Student: The target is the bacterial Holliday junction resolvase RuvC, with this sequence: MNEGTLIAVYPNTTGFGYVILNEKAEILDFGIITIRPAKNEKCIEKIKEVVGYFQPSILILENYENSVKSERIKELIKQIYSCVTEGIKIFEYSREQVKDTFEIFGARNKYEISQKISEIYPELKTKLPNKRKPWEPENYYQGIFDALALVLTHQYLND

The starting nanobody, numbered sequentially along its chain, is: QVQLVETGGGLVQPGGSLRLSCTASGFTNYFTSLNWVRQAPGKGLEWLSGILLLDNSTYYADSVKGRFTISRDNAKNTLYLQMNSLQPDDTAVYFCAKGIAKDPRLIGDLSLLDYWGQGTQVTVSS

Modelled complex:
């Protein structure tokens, strides 16, 4: 168990994005795991691999309780709880909590939140999603920014 | 854990310039402000300038706007205050201070500053 190390995981339709931070909020690792076809068993296997390697003390997730997200993703969140090593503290934040946090600082949508995050973590600027047109798929790296948005929301709500 | 160390103070003639530095470490939260505050002889504390870690936005008291510039080198964890056009009433002990920055509209509120450096003396005199 690495005290002060945290992981944030953001599941999506093709797998998940993740980020690992140390106690100083510096990025130790990040990635996008793509699983085809998207199956919860394989996602859990990959999450366990990352958690086993970094041994975080905190896991951060989005709260999907009132979400219209797919039942597979909701079930995946439940399964993450069962696979986590005893002693890891789990925190969940809703999409609304993330939105409210970043609105205080002038970021009003997913694109602006990602822009703000790239200002905080310049190493992510080359992966910053462009403003997406309605007919375009979500950017490959979006999951990393969504995971970091959860981390910053955690910091805001927990002094 | 949190450490703030100021350097760069000294004696300067009226109209002169100085650059103060503050090595600032031990932060675990990006909802943090870094600030410069001064205390002139026999006076209270006066907030001068602040910068938000989240987006590096900068803020100034009206008394120093246009003469003082706050900046930060993220790679070196160093906060700077460039002071130009110094006058005798700028004579003070200058402090680097860390604060809670959960509402940018409250920047400048001294009650939100929870960690302070030891201060560095600036004297403006002929």
């Amino acid at each position: 168990m690495n005290e002060g190390t945290l992981i944030a995981v953001y599941p999506n339709t093709t797998g998940f994005g993740y980020v690992i931070l140390n106690e100083k909020a510096e990025i130790l690792d990040f990635g996008i795991i793509t699983i085809r076809p998207a199956k919860n068993e394989k996602c859990i296997e990959k999450i366990k691999e990352v958690v086993g390697y970094f041994q975080p003390s905190i896991l951060i997730l989005e709260n999907y309780e009132n979400s219209v997200k797919s039942e597979r993703i909701k079930e995946l969140i439940k399964q993450i709880y069962s696979c986590v090593t005893e002693g890891i503290k789990i925190f969940e934040y809703s999409r609304e909590q993330v939105k409210d946090t970043f609105e205080i600082f002038g970021a009003r949508n997913k694109y602006e939140i990602s822009q703000k995050i790239s200002e905080i973590y310049p190493e992510l600027k080359t992966k910053l999603p462009n403003k997406r047109k309605p007919w375009e798929p979500e950017n490959y790296y979006q999951g990393i920014f969504d995971a970091l948005a959860l981390v910053l929301t955690h910091q805001y709500l927990n002094d | 854990q949190v450490q703030l160390v100021e350097t760069g103070g000294g004696l300067v003639q009226p109209g002169g310039s100085l650059r103060l530095s503050c090595t600032a470490s031990g932060f675990t939260n990006y909802f943090t402000s870094l600030n410069w505050v001064r205390q002139a002889p026999g006076k209270g504390l006066e907030w001068l300038s602040g910068i938000l870690l989240l987006d590096n936005s900068t803020y100034y008291a009206d008394s120093v706007k246009g003469r003082f510039t706050i900046s930060r080198d993220n790679a070196k964890n160093t906060l700077y205050l460039q002071m130009n056009s110094l006058q005798p009433d700028d004579t003070a002990v200058y402090f680097c201070a860390k604060g809670i920055a959960k509402d940018p509209r409250l920047i400048g509120d001294l009650s939100l500053l929870d960690y302070w450096g030891q201060g560095t003396q600036v004297t403006v005199s002929s």

Tutor: All the structures and binding effects here come from computation rather than measurement.

Student: What does N29S/F31Y in the binder's CDR1 do?

Tutor: This variant ranks better than the start. Binder N29 lies against target Q155 and hydrogen bonds to its backbone, whereas S29 bonds to target D159. At binder position 31, tyrosine keeps the ring's packing on target F105, Q155 and Y156, and trades packing on T101 and L152 for a hydrogen bond to the L152 backbone.

Elsewhere, binder T28 and Y30 lose their backbone bonds to target Q155. Binder D55 keeps its salt bridge with target K116 but stops packing against it, and comes near the like charge of target E119. The new hydrogen bonds may outweigh those costs, though neither change can be credited alone. Both carry forward into the reference, the best design so far.

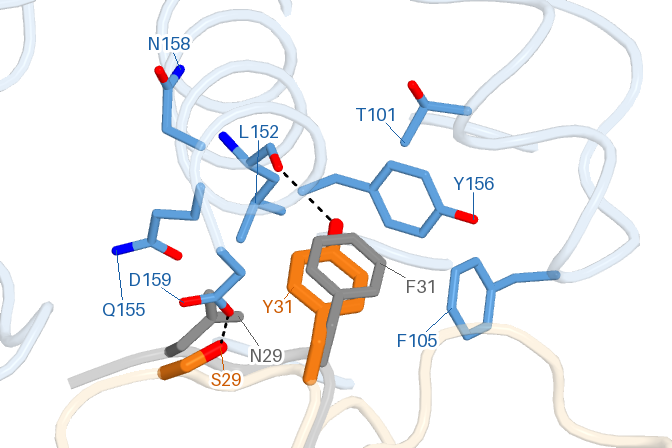
N29S/F31Y is shown with old side chains in gray, new ones in orange, and target residues including F105, L152, Q155, Y156 and D159 in blue. Each close-up shows one of several predicted models, with close polar atoms joined by dashes; a bond that most other predictions lack is treated as absent in the text.

Student: How about L54I in CDR2?

Tutor: It ranks worse, so the reference keeps leucine. Either side chain rests against target F105 and I120, and the variant even moves binder D55 away from target E119, so the contacts don't explain the drop. Isoleucine branches closer to the backbone and may fit this hydrophobic patch less comfortably.

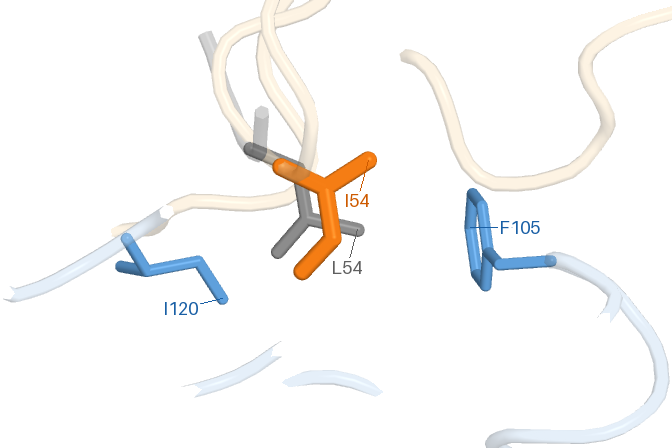
The binder's L54I change is shown beside target F105 and I120.

Student: What happens with K102F in CDR3?

Tutor: By the model, that variant is far less likely to bind, and K102 stays. In the reference, this binder lysine packs against target Y156 and D159 and hydrogen bonds to the backbone of both, while its own backbone bonds to Y156. With phenylalanine, the binder cannot be placed reliably, so there are no new contacts to compare. A plausible reason is that this site suits a flexible chain with a hydrogen-donating tip, and a rigid, nonpolar ring offers neither.

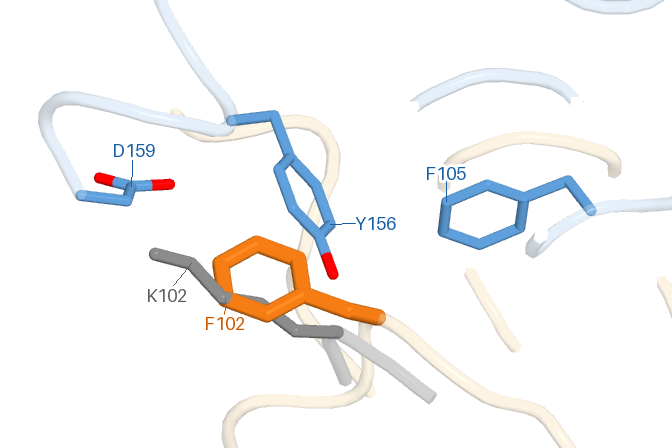
K102F is laid onto the reference's pose near target F105, Y156 and D159.

Student: And Y30L, back in CDR1?

Tutor: Leucine ranks better, and this variant becomes the reference. Binder Y30 touches target A25 and L152 before the change, while L30 touches only A25. No added contact accounts for the gain. Perhaps a smaller nonpolar side chain settles more easily beside the alanine, and fit matters more here than reach.

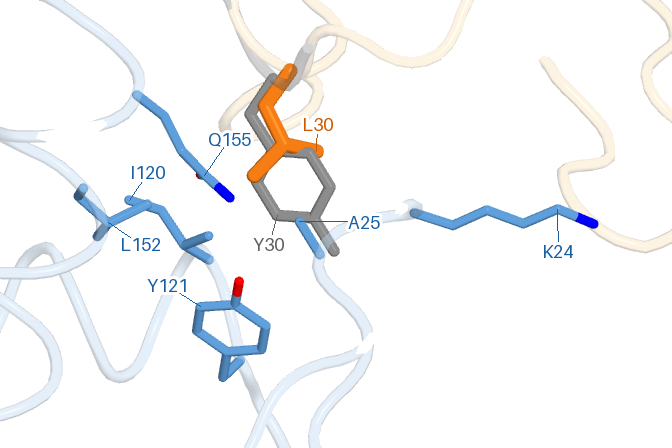
Y30L is shown among target K24, A25, I120, Y121, L152 and Q155.

Student: How does L30F/D103M fare?

Tutor: It ranks far worse, and neither change is kept. In the reference, binder L30 rests on target A25, and binder D103 in CDR3 only grazes target I104. The variant has no dependable predicted arrangement. The ring might fit poorly, or the aspartate might help shape its loop, but the pair doesn't let us separate those possibilities.

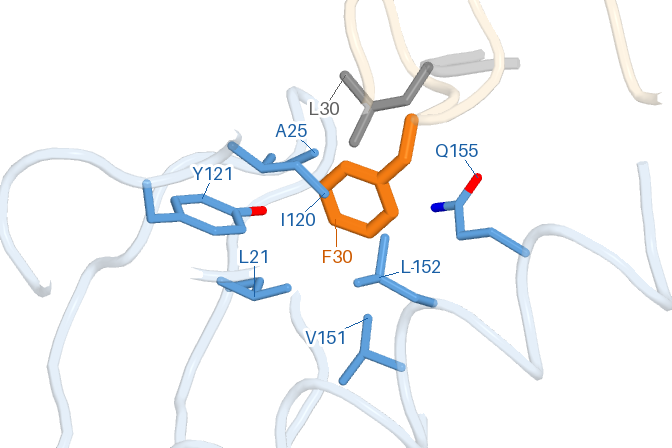
The L30F change is shown with target residues including A25, I120, Y121, L152 and Q155.

Student: What about L54P?

Tutor: Proline makes the nanobody much less likely to bind, by the model, so L54 remains. The binder's leucine covers target F105 and I120, while the variant's position on the target is uncertain. Proline has a shorter reach, restricts the backbone and lacks an amide hydrogen, so it could disturb both the packing and the CDR2 loop. Together with L54I, this suggests that leucine's shape matters as well as its nonpolar character.

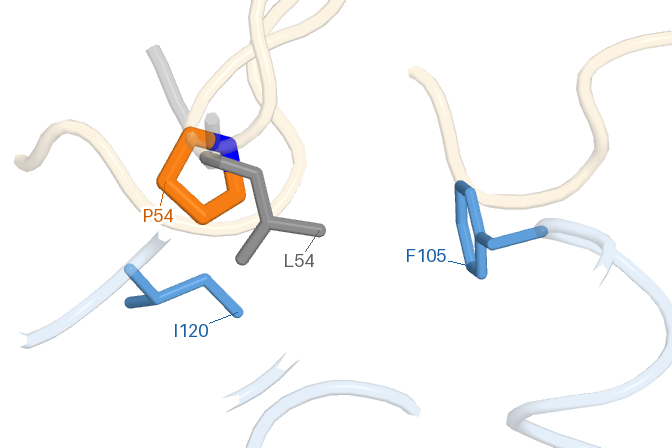
L54P is shown next to target F105 and I120.

Student: Where does Y31W land?

Tutor: It ranks worse than the reference and is set aside. Like the binder's tyrosine, tryptophan packs against target F105, Q155 and Y156 and hydrogen bonds to the L152 backbone. It also reaches target T101, while binder L30 gains a backbone bond to target Q155 and binder D55 moves clear of target E119.

However, binder K102 loses the bond from its backbone to target Y156, along with its packing on target D159. The larger ring may gain its contacts at the expense of that lysine's fit.

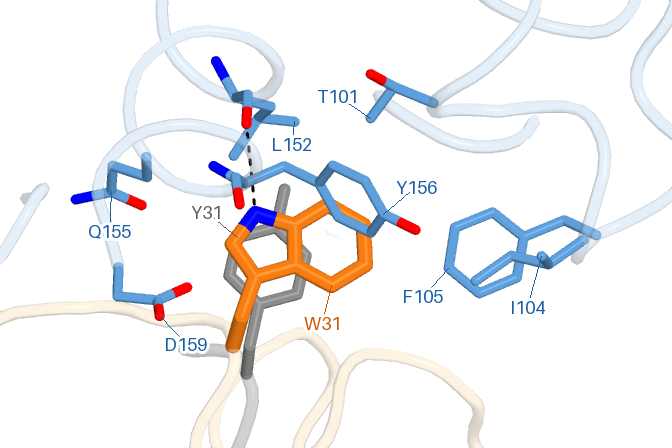
Y31W is shown with target T101, I104, F105, L152, Q155, Y156 and D159.

Student: And Y31D at the same position?

Tutor: That ranks far worse, so tyrosine stays. No trustworthy complex emerges for this variant. Aspartate has no ring to replace the packing on target F105, Q155 and Y156, and its charged side chain cannot donate a hydrogen bond to the target's L152 backbone. Putting a charge against this largely nonpolar surface is probably costly too.

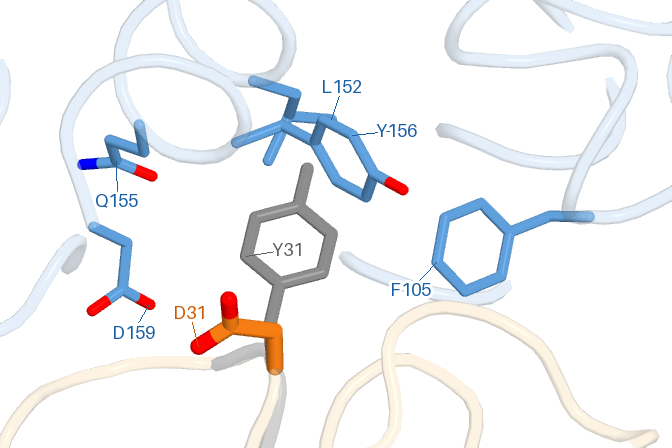
Y31D is laid onto the reference's pose beside target F105, L152, Q155, Y156 and D159.

Student: What comes of D103E/P104A in CDR3?

Tutor: By the model, the variant is far less likely to bind, and both changes are dropped. Binder D103 brushes target I104 in the reference, and binder P104 sits against target F105. How the variant would sit is unresolved. Alanine gives up proline's ring and rigidity, while glutamate keeps the negative charge but holds it farther out. Either change, or both, could upset the loop.

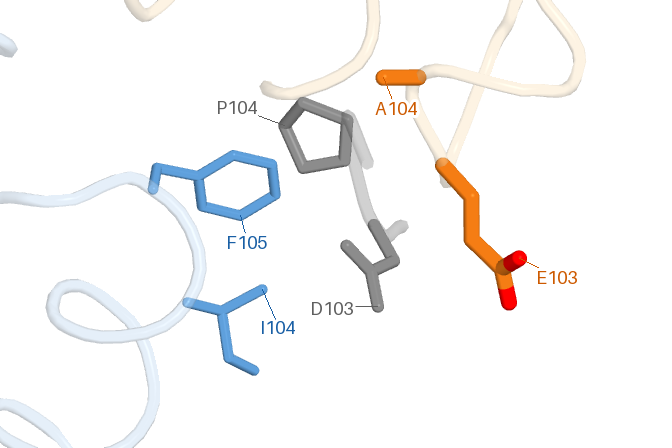
The binder's D103E/P104A changes are shown near target I104 and F105.

Student: How does T28N/D103I compare?

Tutor: It ranks much worse, leaving the reference as it is. Binder T28 in CDR1 has only marginal contact with target E23, as binder D103 does with target I104, and the variant cannot be positioned with confidence. Such light contacts don't explain so large a fall. The three variants that replace D103 all fare very badly, which hints at a structural role, but each carries a second change.

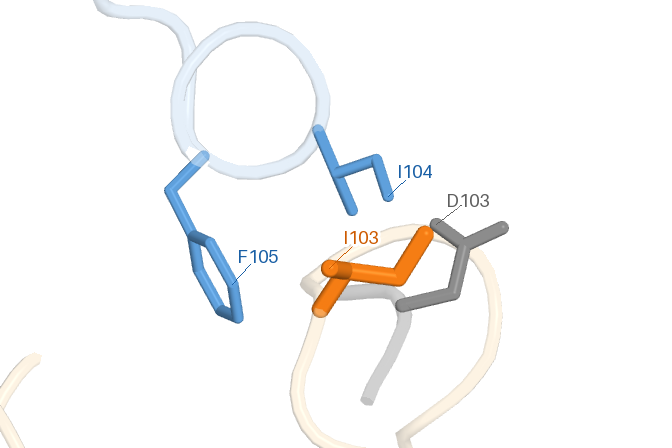
The D103I change is laid onto the reference's pose near target I104 and F105.

Student: What is the effect of I100S in CDR3?

Tutor: The model finds it more likely to bind, and serine joins the reference. Neither isoleucine nor serine at binder position 100 makes a consistent contact with the target, so the contacts offer no explanation. A small polar residue may help CDR3 adopt a suitable shape, but that is conjecture.

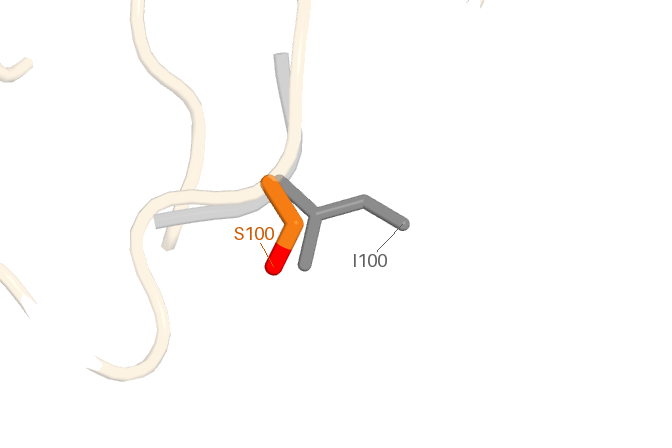
I100S is shown with no target residue close enough to be drawn.

Student: And S111G, in the same loop?

Tutor: It ranks about the same, and the reference keeps serine. Binder position 111 has no lasting contact with the target before or after, so losing the hydroxyl and loosening the backbone appear to matter little.

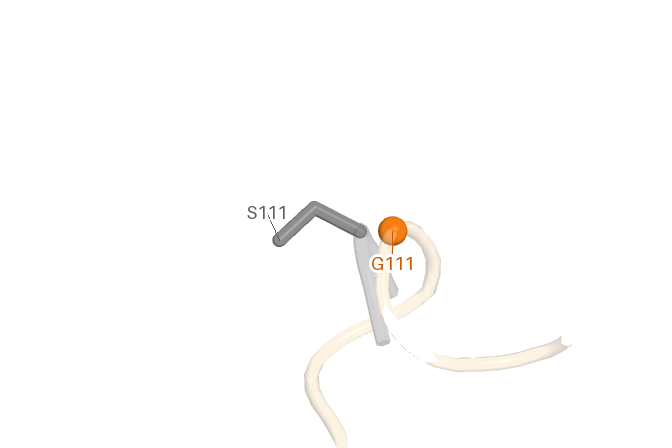
S111G is shown without target residues, as none lies near enough.

Student: What does Y31F/K102I give?

Tutor: A variant that ranks far worse, with no reliable placement on the target, and it is not kept. Phenylalanine lacks the hydroxyl with which binder Y31 can bond to the target's L152 backbone. Isoleucine lacks the reach and amino group of binder K102, which engages target Y156 and D159. Since the starting design forms a predicted interface with F31, and K102F alone is very damaging, losing lysine is the stronger suspect, although this pair doesn't isolate it.

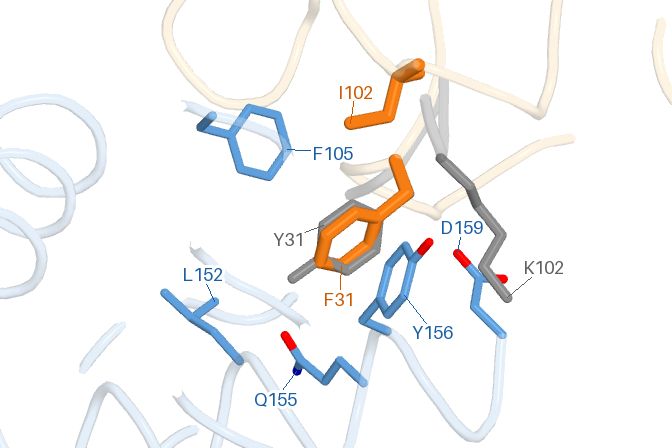
Y31F/K102I is shown with target F105, L152, Q155, Y156 and D159.

Student: How about L30Q?

Tutor: With glutamine, the nanobody is less likely to bind, by the model, so leucine stays. Binder position 30 exchanges its packing on target A25 for a hydrogen bond to target Q155. Next door, binder Y31 loses its bond to the target's L152 backbone and its packing on Q155, while picking up contact with D159. Binder K102 loses its bond to the target's D159 backbone, and binder D55 now presses against target E119. The new hydrogen bond seems a poor return for unsettling the surrounding network.

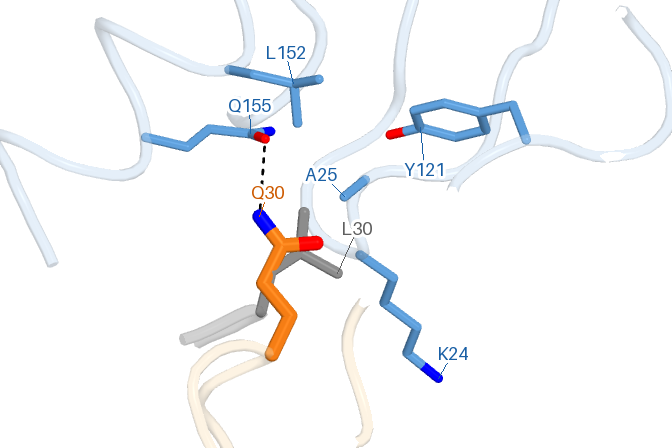
L30Q is shown among target K24, A25, Y121, L152 and Q155.

Student: What happens with L113M in CDR3?

Tutor: The ranking is essentially unchanged, and the reference retains leucine. Neither side chain at binder position 113 steadily touches the target, and both are hydrophobic and similar in size, which fits a neutral result.

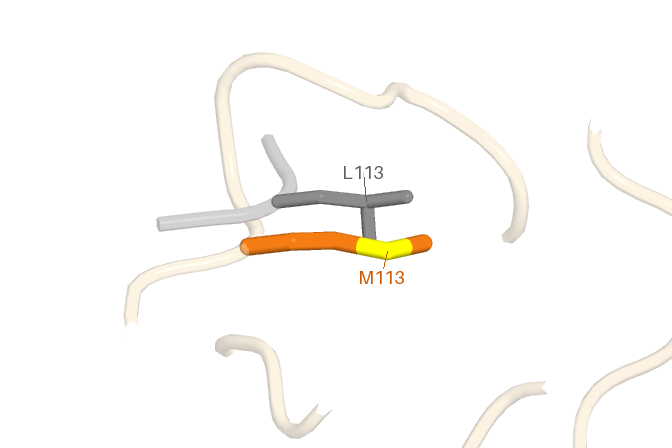
L113M is shown with no target residue within drawing distance.

Student: Which design is best overall?

Tutor: The one carrying N29S/Y30L/F31Y/I100S. It ranks far better than the start, and its interface is predicted with moderate confidence. Its sequence is: QVQLVETGGGLVQPGGSLRLSCTASGFTSLYTSLNWVRQAPGKGLEWLSGILLLDNSTYYADSVKGRFTISRDNAKNTLYLQMNSLQPDDTAVYFCAKGSAKDPRLIGDLSLLDYWGQGTQVTVSS

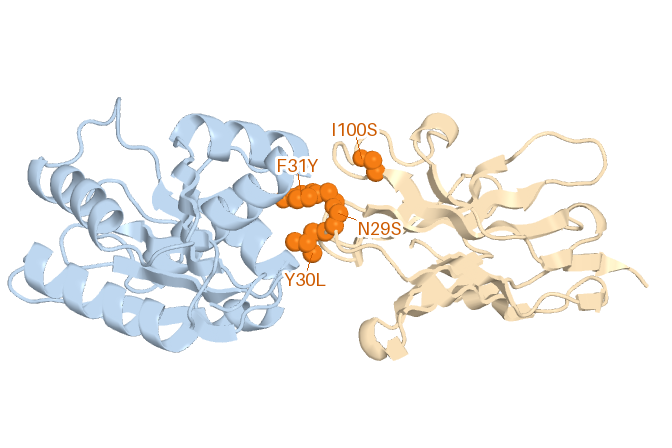
The whole final complex is shown with the target in pale blue, the binder in pale orange, and side chains that differ from the start as orange spheres.

Student: So what does this target want from a binder?

Tutor: The predictions favor nonpolar packing around target F105 and I120, combined with hydrogen bonds to target L152, Y156 and D159. Binder Y31 supplies both kinds of interaction, with a moderately sized aromatic ring and a hydrogen donor. Binder position 102 does best with lysine's long chain and polar tip, and positions 30 and 54 with leucine, facing target A25 and the F105 and I120 patch respectively.

The favored binder also has S29 bonding to target D159, D55 pairing with target K116 and P104 resting on target F105, though none of these is tested alone. Serine is preferred to isoleucine at binder position 100 despite having no steady contact, and keeping binder D103 is prudent.

On the binder, the predictions argue against hydrophobic replacements at 102, an acid or a larger ring at 31, isoleucine or proline at 54, and glutamine at 30. They also caution against adding a contact at the expense of the hydrogen bonds made by Y31 and K102.